Q: How does a nanobody grip a site where aromatic and aliphatic side chains lie among charged and polar groups? It has to cover the greasy parts while leaving each polar group a partner or access to water. The target is a bacterial profilin.

Target sequence: MSVATPDWVARHDAKLVASENGQSWMLFFGDELTYLISLIPSKGKHGVKIMQTINGKQLPCDKIFDTADEACLAGLDVFRAKVGW

Starting nanobody: QVQLVESGGGLVQAGGSLRLSCAASGFTFSNYRMAWYRQAPGKEREWVAAISAKDGKPKYADSVKGRFTISRDNAKNTVYLQMNSLKPEDTAVYYCYVLLDEGYWGQGTQVTVSA

Predicted structure:
């Protein structure tokens, strides 16, 4: 399942490039890759991994989805909330 | 502890100028893109300008291009917004922003442009 790139991204001077399976995204400011966002297994369910590319640091994220479909549909909103957009 | 503290706002007549400053602390300032946003009453916060960490390249929203200039001083951990040719529609609270482990916002500084 894939998730369409949200329209709110450009309003923040950013670009998201989705993977072919729609379960991971690269966030760019200009030509610079700055974050990797991925849907991952977590606690027997579906979580969101957010990593800063400059240091490889995984950011804390507590949101868990019961199903893969829910995670695919809403996973980027976890990132949006985390970054305050 | 990440802190962003804006200053330089005020009341100014249309056509005037103001320079905003944002003093940053609690992170390695030179590694991160800095941005200015603004929020007018009853509206959503909107992006205004950004300056990259890597090469210092500025970017601007169309509504402010040619009138506003963003710059940074990595030695002072400070980002600036020079606002020229101000219009009443530029009236807003202006916020400094950095994206680290999460998004961090300053407290904001009020800019009021009178006709």
């Amino acid at each position: 399942m894939s998730v369409a790139t949200p329209d709110w991204v450009a309003r923040h001077d950013a670009k998201l490039v989705a993977s072919e399976n729609g379960q991971s995204w690269m966030l760019f400011f200009g030509d610079e890759l700055t974050y990797l966002i991925s849907l991952i297994p977590s606690k027997g369910k579906h979580g969101v991994k957010i990593m800063q590319t400059i240091n490889g640091k995984q950011l804390p994220c507590d949101k868990i989805f019961d199903t893969a479909d829910e995670a695919c549909l809403a996973g980027l909103d976890v990132f949006r909330a985390k970054v305050g957009w | 502890q990440v802190q962003l503290v804006e200053s330089g706002g005020g009341l100014v007549q249309a056509g005037g100028s103001l320079r905003l400053s944002c003093a940053a602390s609690g992170f390695t300032f030179s590694n991160y893109r800095m941005a200015w946003y603004r929020q007018a009453p009853g509206k959503e916060r909107e992006w205004v300008a950004a300056i990259s960490a890597k090469d210092g390249k500025p970017k601007y929203a169309d509504s402010v291009k040619g009138r506003f200039t963003i710059s940074r001083d990595n030695a002072k951990n400070t980002v600036y917004l020079q606002m020229n040719s101000l219009k009443p529609e530029d009236t807003a609270v202006y916020y400094c922003y950095v994206l680290l482990d999460e998004g961090y916002w300053g407290q904001g500084t009020q800019v009021t442009v009178s006709a």

A: At the start, the nanobody's CDR3 lies against target Phe29, Tyr35, Val83 and Trp85, while its Arg33 and Lys59 pair with target Asp13. Numbering is sequential along each chain, not by an antibody scheme. All structures and binding outcomes here are computed predictions, not measurements.

Q: Binder Leu100, in CDR3, hydrogen-bonds through its backbone to target Tyr35 and Gln52. Is L100R a help, a hindrance or neither?

A: Neither, by prediction, so the baseline stands. Arginine keeps the same bonds, probably because they need only the main chain.

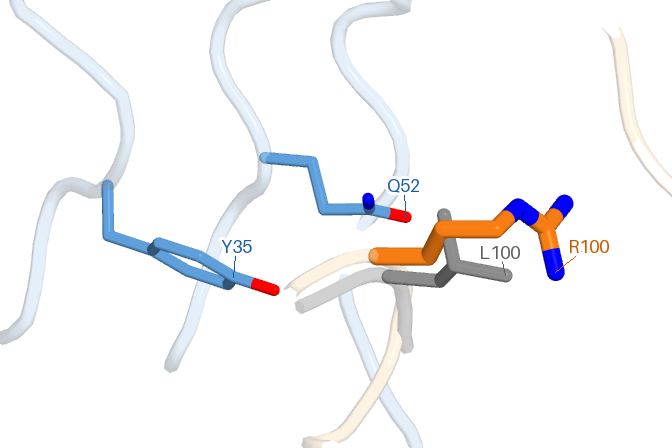
L100R beside target Tyr35 and Gln52, with the old side chain gray, the new one orange and target residues blue. Dashes in these pictures mark polar contacts in a single prediction; the text counts only contacts that most of the models share.

Q: Binder Gly103, in CDR3, shares a backbone hydrogen bond with target Lys82. Is G103N likely to strengthen binding?

A: No, it is predicted to weaken it. The variant has no reliable placement on the target; perhaps this close backbone approach leaves no room for a side chain.

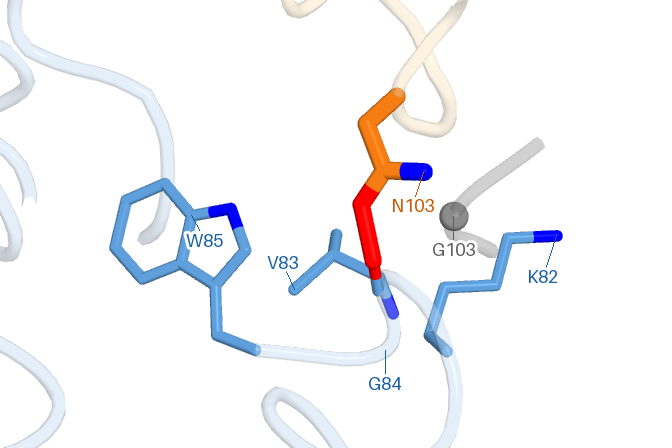
G103N with target Lys82, Val83, Gly84 and Trp85.

Q: Binder Leu99, in CDR3, rests against target Phe29, Tyr35 and Val83. Does L99E leave binding intact?

A: No, it severely impairs predicted binding, and no dependable complex emerges. Burying a carboxylate among those side chains would likely strip away its water with little compensation.

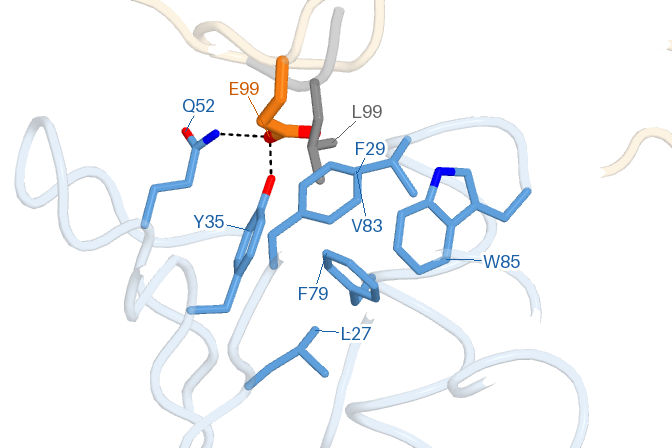
L99E with target residues including Phe29, Tyr35 and Val83.

Q: Back at the glycine that bonds to target Lys82, does G103W reduce binding?

A: Yes, predicted binding falls sharply. The binding geometry is again uncertain, consistent with a bulky ring crowding the backbone contact.

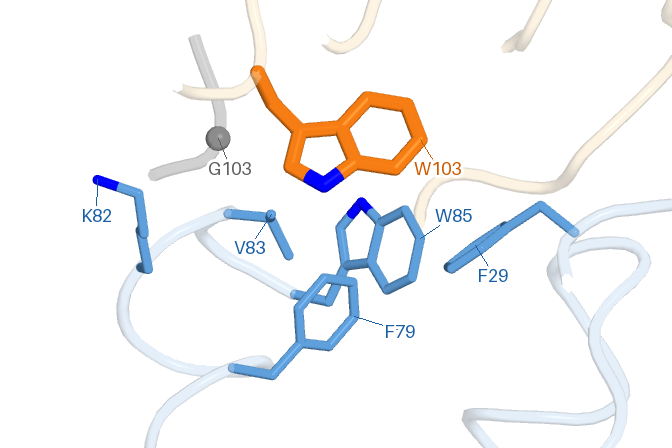
G103W with target residues including Lys82, Val83 and Trp85.

Q: Binder Arg33, in CDR1, forms a salt bridge with target Asp13 and touches Phe29. If the baseline acquires R33K, which way does binding move?

A: Strongly upward in the prediction, making this the baseline. Lysine keeps those contacts, touches target Gly30, bonds to the Asp13 backbone and uses its own backbone to bond to Glu32.

The nanobody also shifts: its Tyr97 reaches target Phe29, its Leu99 trades target Tyr35 for Thr34, its Asp101 takes over the backbone bond to Tyr35, and its Asn31 leaves target Ile54. The gain may reflect this reseating as much as lysine itself.

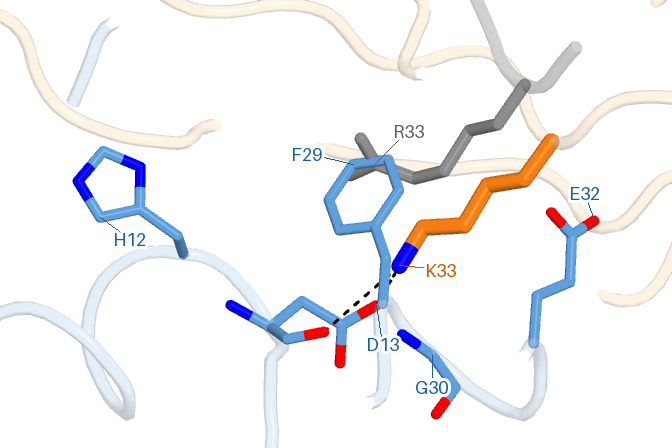
R33K with target His12, Asp13, Phe29, Gly30 and Glu32.

Q: Binder Asp55, in CDR2, has no lasting target contact. Tighter or looser after D55N?

A: Neither, as modelled, and it is not kept. Asparagine also stays clear of the target, which probably makes the charge here unimportant. Binder Lys33 loses its bond to target Glu32 without evident cost.

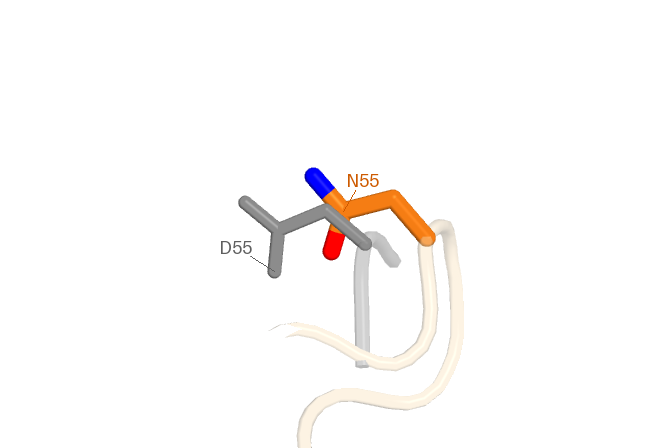
D55N, with no target residue near enough to draw.

Q: Binder Asn31, in CDR1, now only grazes target Glu32. What is your verdict on N31L?

A: A predicted help, and it joins the baseline. Leucine also just grazes that glutamate, so the contacts do not explain the gain.

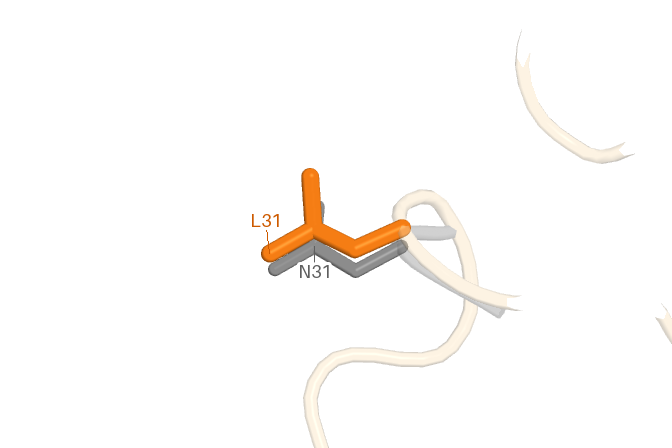
N31L, with no target residue near enough to draw.

Q: Its neighbour Tyr32 leans on target Ile54. Is Y32N likely to strengthen binding?

A: No, weaker binding is expected. Asparagine loses that contact and merely brushes target Glu32, suggesting that the isoleucine needs a broad surface against it.

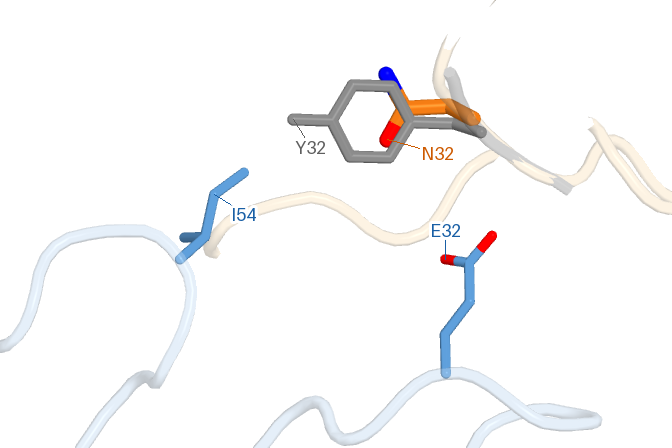
Y32N with target Glu32 and Ile54.

Q: Binder Ala50, in CDR2, scarcely reaches target Asp13, while binder Leu99 contacts target Phe29, Thr34 and Val83. Does A50H/L99I leave binding intact?

A: Yes, predicted binding is essentially untouched, and the baseline stays. Isoleucine keeps leucine's contacts and adds target Trp85. Histidine hydrogen-bonds to target Asp13, while binder Lys33 moves its salt bridge from there to target Asp31. Gains and losses may cancel.

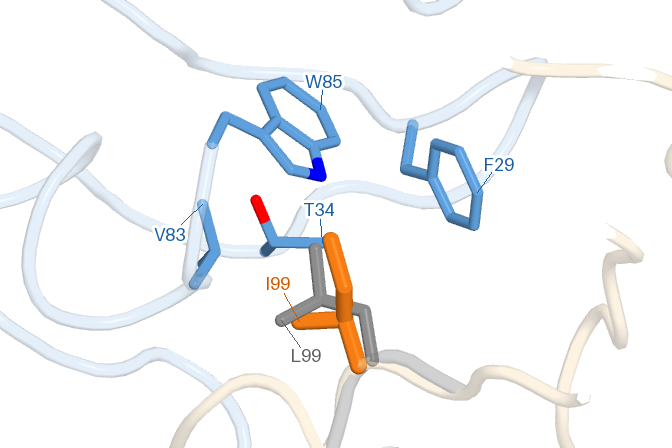
L99I with target Phe29, Thr34, Val83 and Trp85.

Q: In CDR3, the Asp101 backbone bonds to target Tyr35 and Gln52, and binder Glu102 lies against target Lys82. Does D101Y/E102K reduce binding?

A: Yes, greatly, by prediction. Tyrosine keeps the backbone bonds and rests on target Gln52, but the new lysine hardly meets Lys82. Repulsion between the lysines is plausible, though the substitutions' effects cannot be separated.

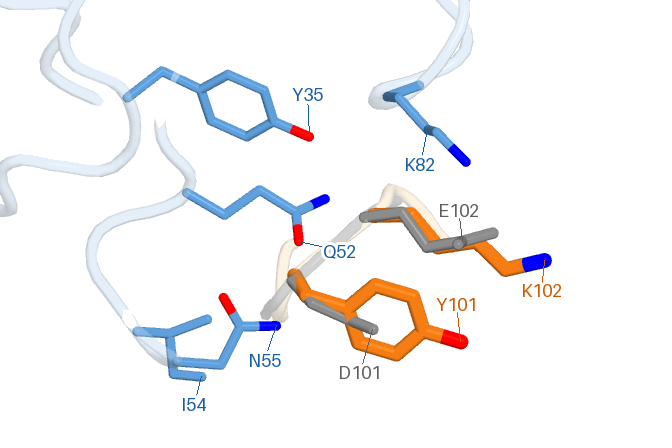
D101Y/E102K with target residues including Tyr35, Gln52 and Lys82.

Q: Binder Lys33 engages target Asp13, Phe29, Gly30 and Glu32, and binder Asp101 retains those backbone bonds. Which way would K33R/D101P move binding?

A: Upward, the prediction says, and both enter the baseline. Arginine keeps the salt bridge to target Asp13 and the Phe29 contact. Proline holds the backbone bond to target Tyr35 and nestles against Tyr35, Gln52, Lys57 and Leu59.

The nanobody shifts again: its Tyr32 bonds to target Asn55, its Leu99 regains target Tyr35 and makes a backbone bond to Gln52, and its Glu102 leaves target Lys82. Proline may add packing and stiffen the loop, but neither substitution earns the credit alone.

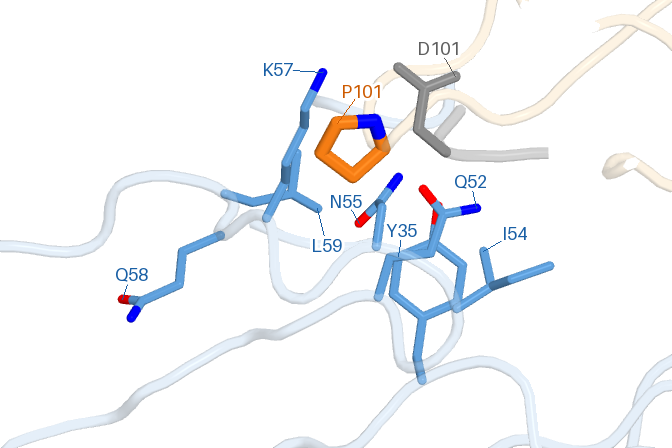
D101P with target residues including Tyr35, Gln52, Lys57 and Leu59.

Q: Binder Leu99 again sits against target Phe29, Tyr35 and Val83. Tighter or looser after L99Y?

A: Much looser, as modelled. Tyrosine touches target Phe29 and Trp85 but misses Tyr35 and Val83, and binder Pro101 loses its packing against Tyr35 too. The ring probably fits poorly where a smaller, branched chain sits well.

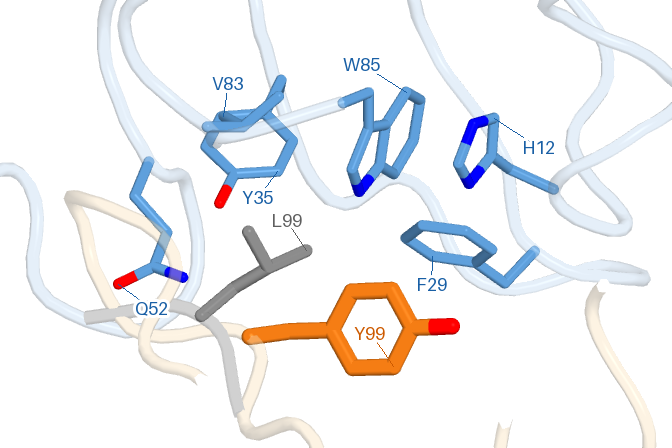
L99Y with target residues including Phe29, Tyr35, Val83 and Trp85.

Q: Binder Leu99 fills that hydrophobic patch, and binder Pro101 covers target Tyr35, Gln52, Lys57 and Leu59. Is L99E/P101D a help, a hindrance or neither?

A: A major predicted hindrance, with no trustworthy arrangement of the complex. Both substitutions put carboxylates where nonpolar side chains make contact, which is likely costly.

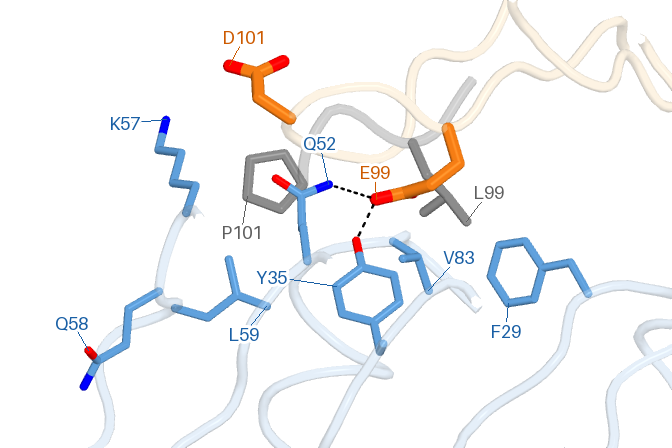
L99E/P101D with target residues including Phe29, Tyr35, Leu59 and Val83.

Q: Binder Gly103 still bonds to the backbone of target Lys82. Is G103I likely to strengthen binding?

A: No, far weaker binding is expected, and the placement is unresolved. Polar, aromatic and branched replacements all fare badly, suggesting a need for glycine's small size or backbone freedom.

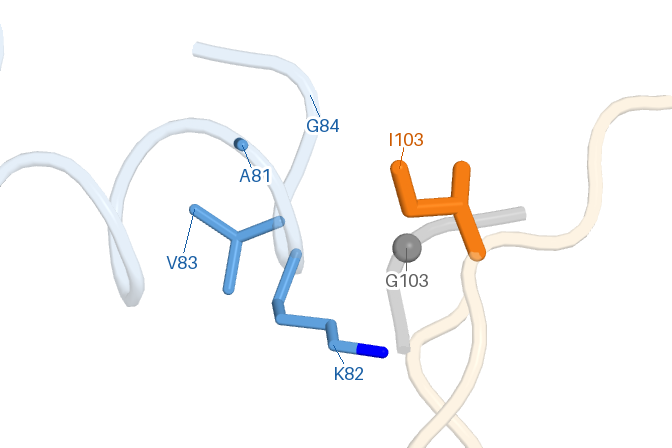
G103I with target Ala81, Lys82, Val83 and Gly84.

Q: Binder Leu100 now only skims target Tyr35 and Gln52, while binder Pro101 presses against both. Does L100F/P101D leave binding intact?

A: No, it badly impairs computed binding. Phenylalanine makes backbone bonds to both, but aspartate only brushes target Leu59 and Lys82, and binder Leu99 loses its bond to target Gln52. Lost proline packing is a plausible cause, though phenylalanine may contribute.

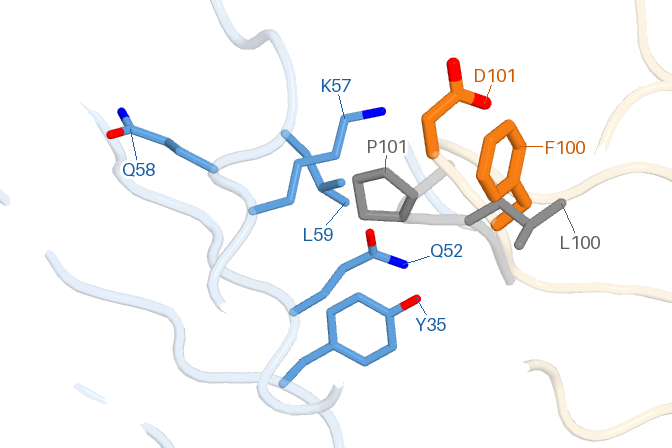
L100F/P101D with target residues including Tyr35, Gln52 and Leu59.

Q: Binder Tyr97, in CDR3, lies against target Trp85 and hydrogen-bonds to it and to the Val83 backbone. Does Y97M reduce binding?

A: Yes, by prediction. Methionine still touches the tryptophan but loses both bonds. New bonds from binder Tyr37 and Trp105 to those target residues apparently fail to replace tyrosine's contribution.

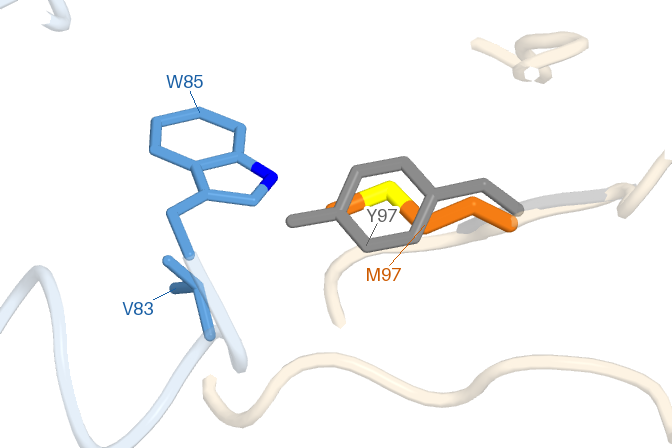
Y97M with target Val83 and Trp85.

Q: Binder Met34, in CDR1, makes no consistent target contact, and binder Leu100 skims target Tyr35 and Gln52. Which way would M34L/L100R move binding?

A: Downward, as modelled. Binder Leu34 stays off the target, arginine approaches positively charged target Lys57, and binder Pro101 loses its packing against target Tyr35. L100R alone is neutral in the starting design, so the shifted loop may now bring like charges together, or M34L may disturb the nanobody internally.

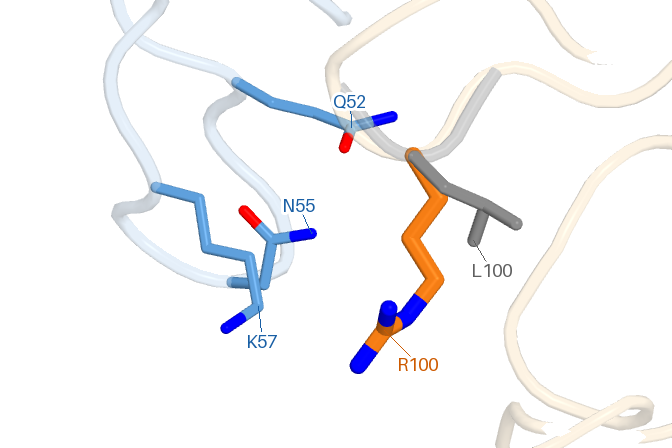
L100R with target Gln52, Asn55 and Lys57.

Q: Binder Leu99 and Pro101 both rest on target Tyr35 and the side chains around it. Tighter or looser after L99D/P101Q?

A: Far looser, by prediction. Aspartate bonds to target Tyr35 and touches Phe29 but loses Val83, while glutamine engages only target Gln52. The new hydrogen bonds seem a poor exchange for nonpolar coverage.

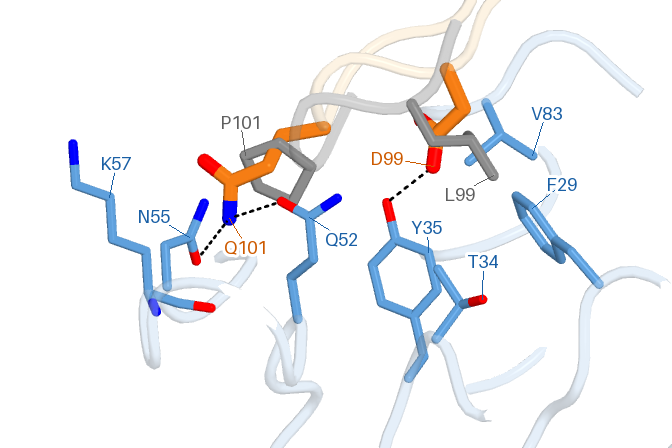
L99D/P101Q with target residues including Phe29, Tyr35, Gln52 and Val83.

Q: Which design comes out best overall?

A: The one carrying N31L/D101P, with position 33 back to arginine. It is predicted to bind far better than the start, with a confidently modelled interface in which its Leu31 rests on target Ile54.

Final nanobody: QVQLVESGGGLVQAGGSLRLSCAASGFTFSLYRMAWYRQAPGKEREWVAAISAKDGKPKYADSVKGRFTISRDNAKNTVYLQMNSLKPEDTAVYYCYVLLPEGYWGQGTQVTVSA

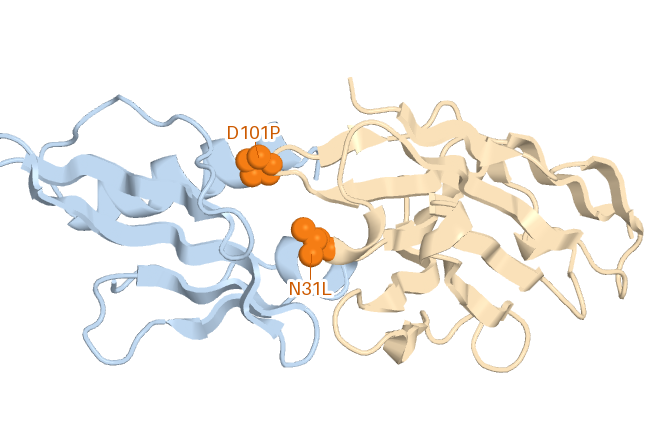
The final complex, with the target pale blue, the binder pale orange and the N31L/D101P side chains as orange spheres.

Q: So what does this target want from a binder?

A: The predictions favor a closely fitted CDR3: Tyr97 bonding to target Val83 and Trp85, a branched aliphatic residue at 99 against target Phe29 and Val83, and Gly103 against the backbone of target Lys82. They also favor proline at 101 over target Tyr35 and Leu59, though that evidence comes from paired substitutions. In CDR1, they favor Leu31 and Tyr32 beside target Ile54, and a positive charge at 33 that joins binder Lys59 at target Asp13.

They disfavor an acid or a bulky tyrosine at 99, replacing Gly103, and losing either Tyr32 or Tyr97. More tentatively, they argue against positive charges at binder positions 100 and 102, near target Lys57 and Lys82.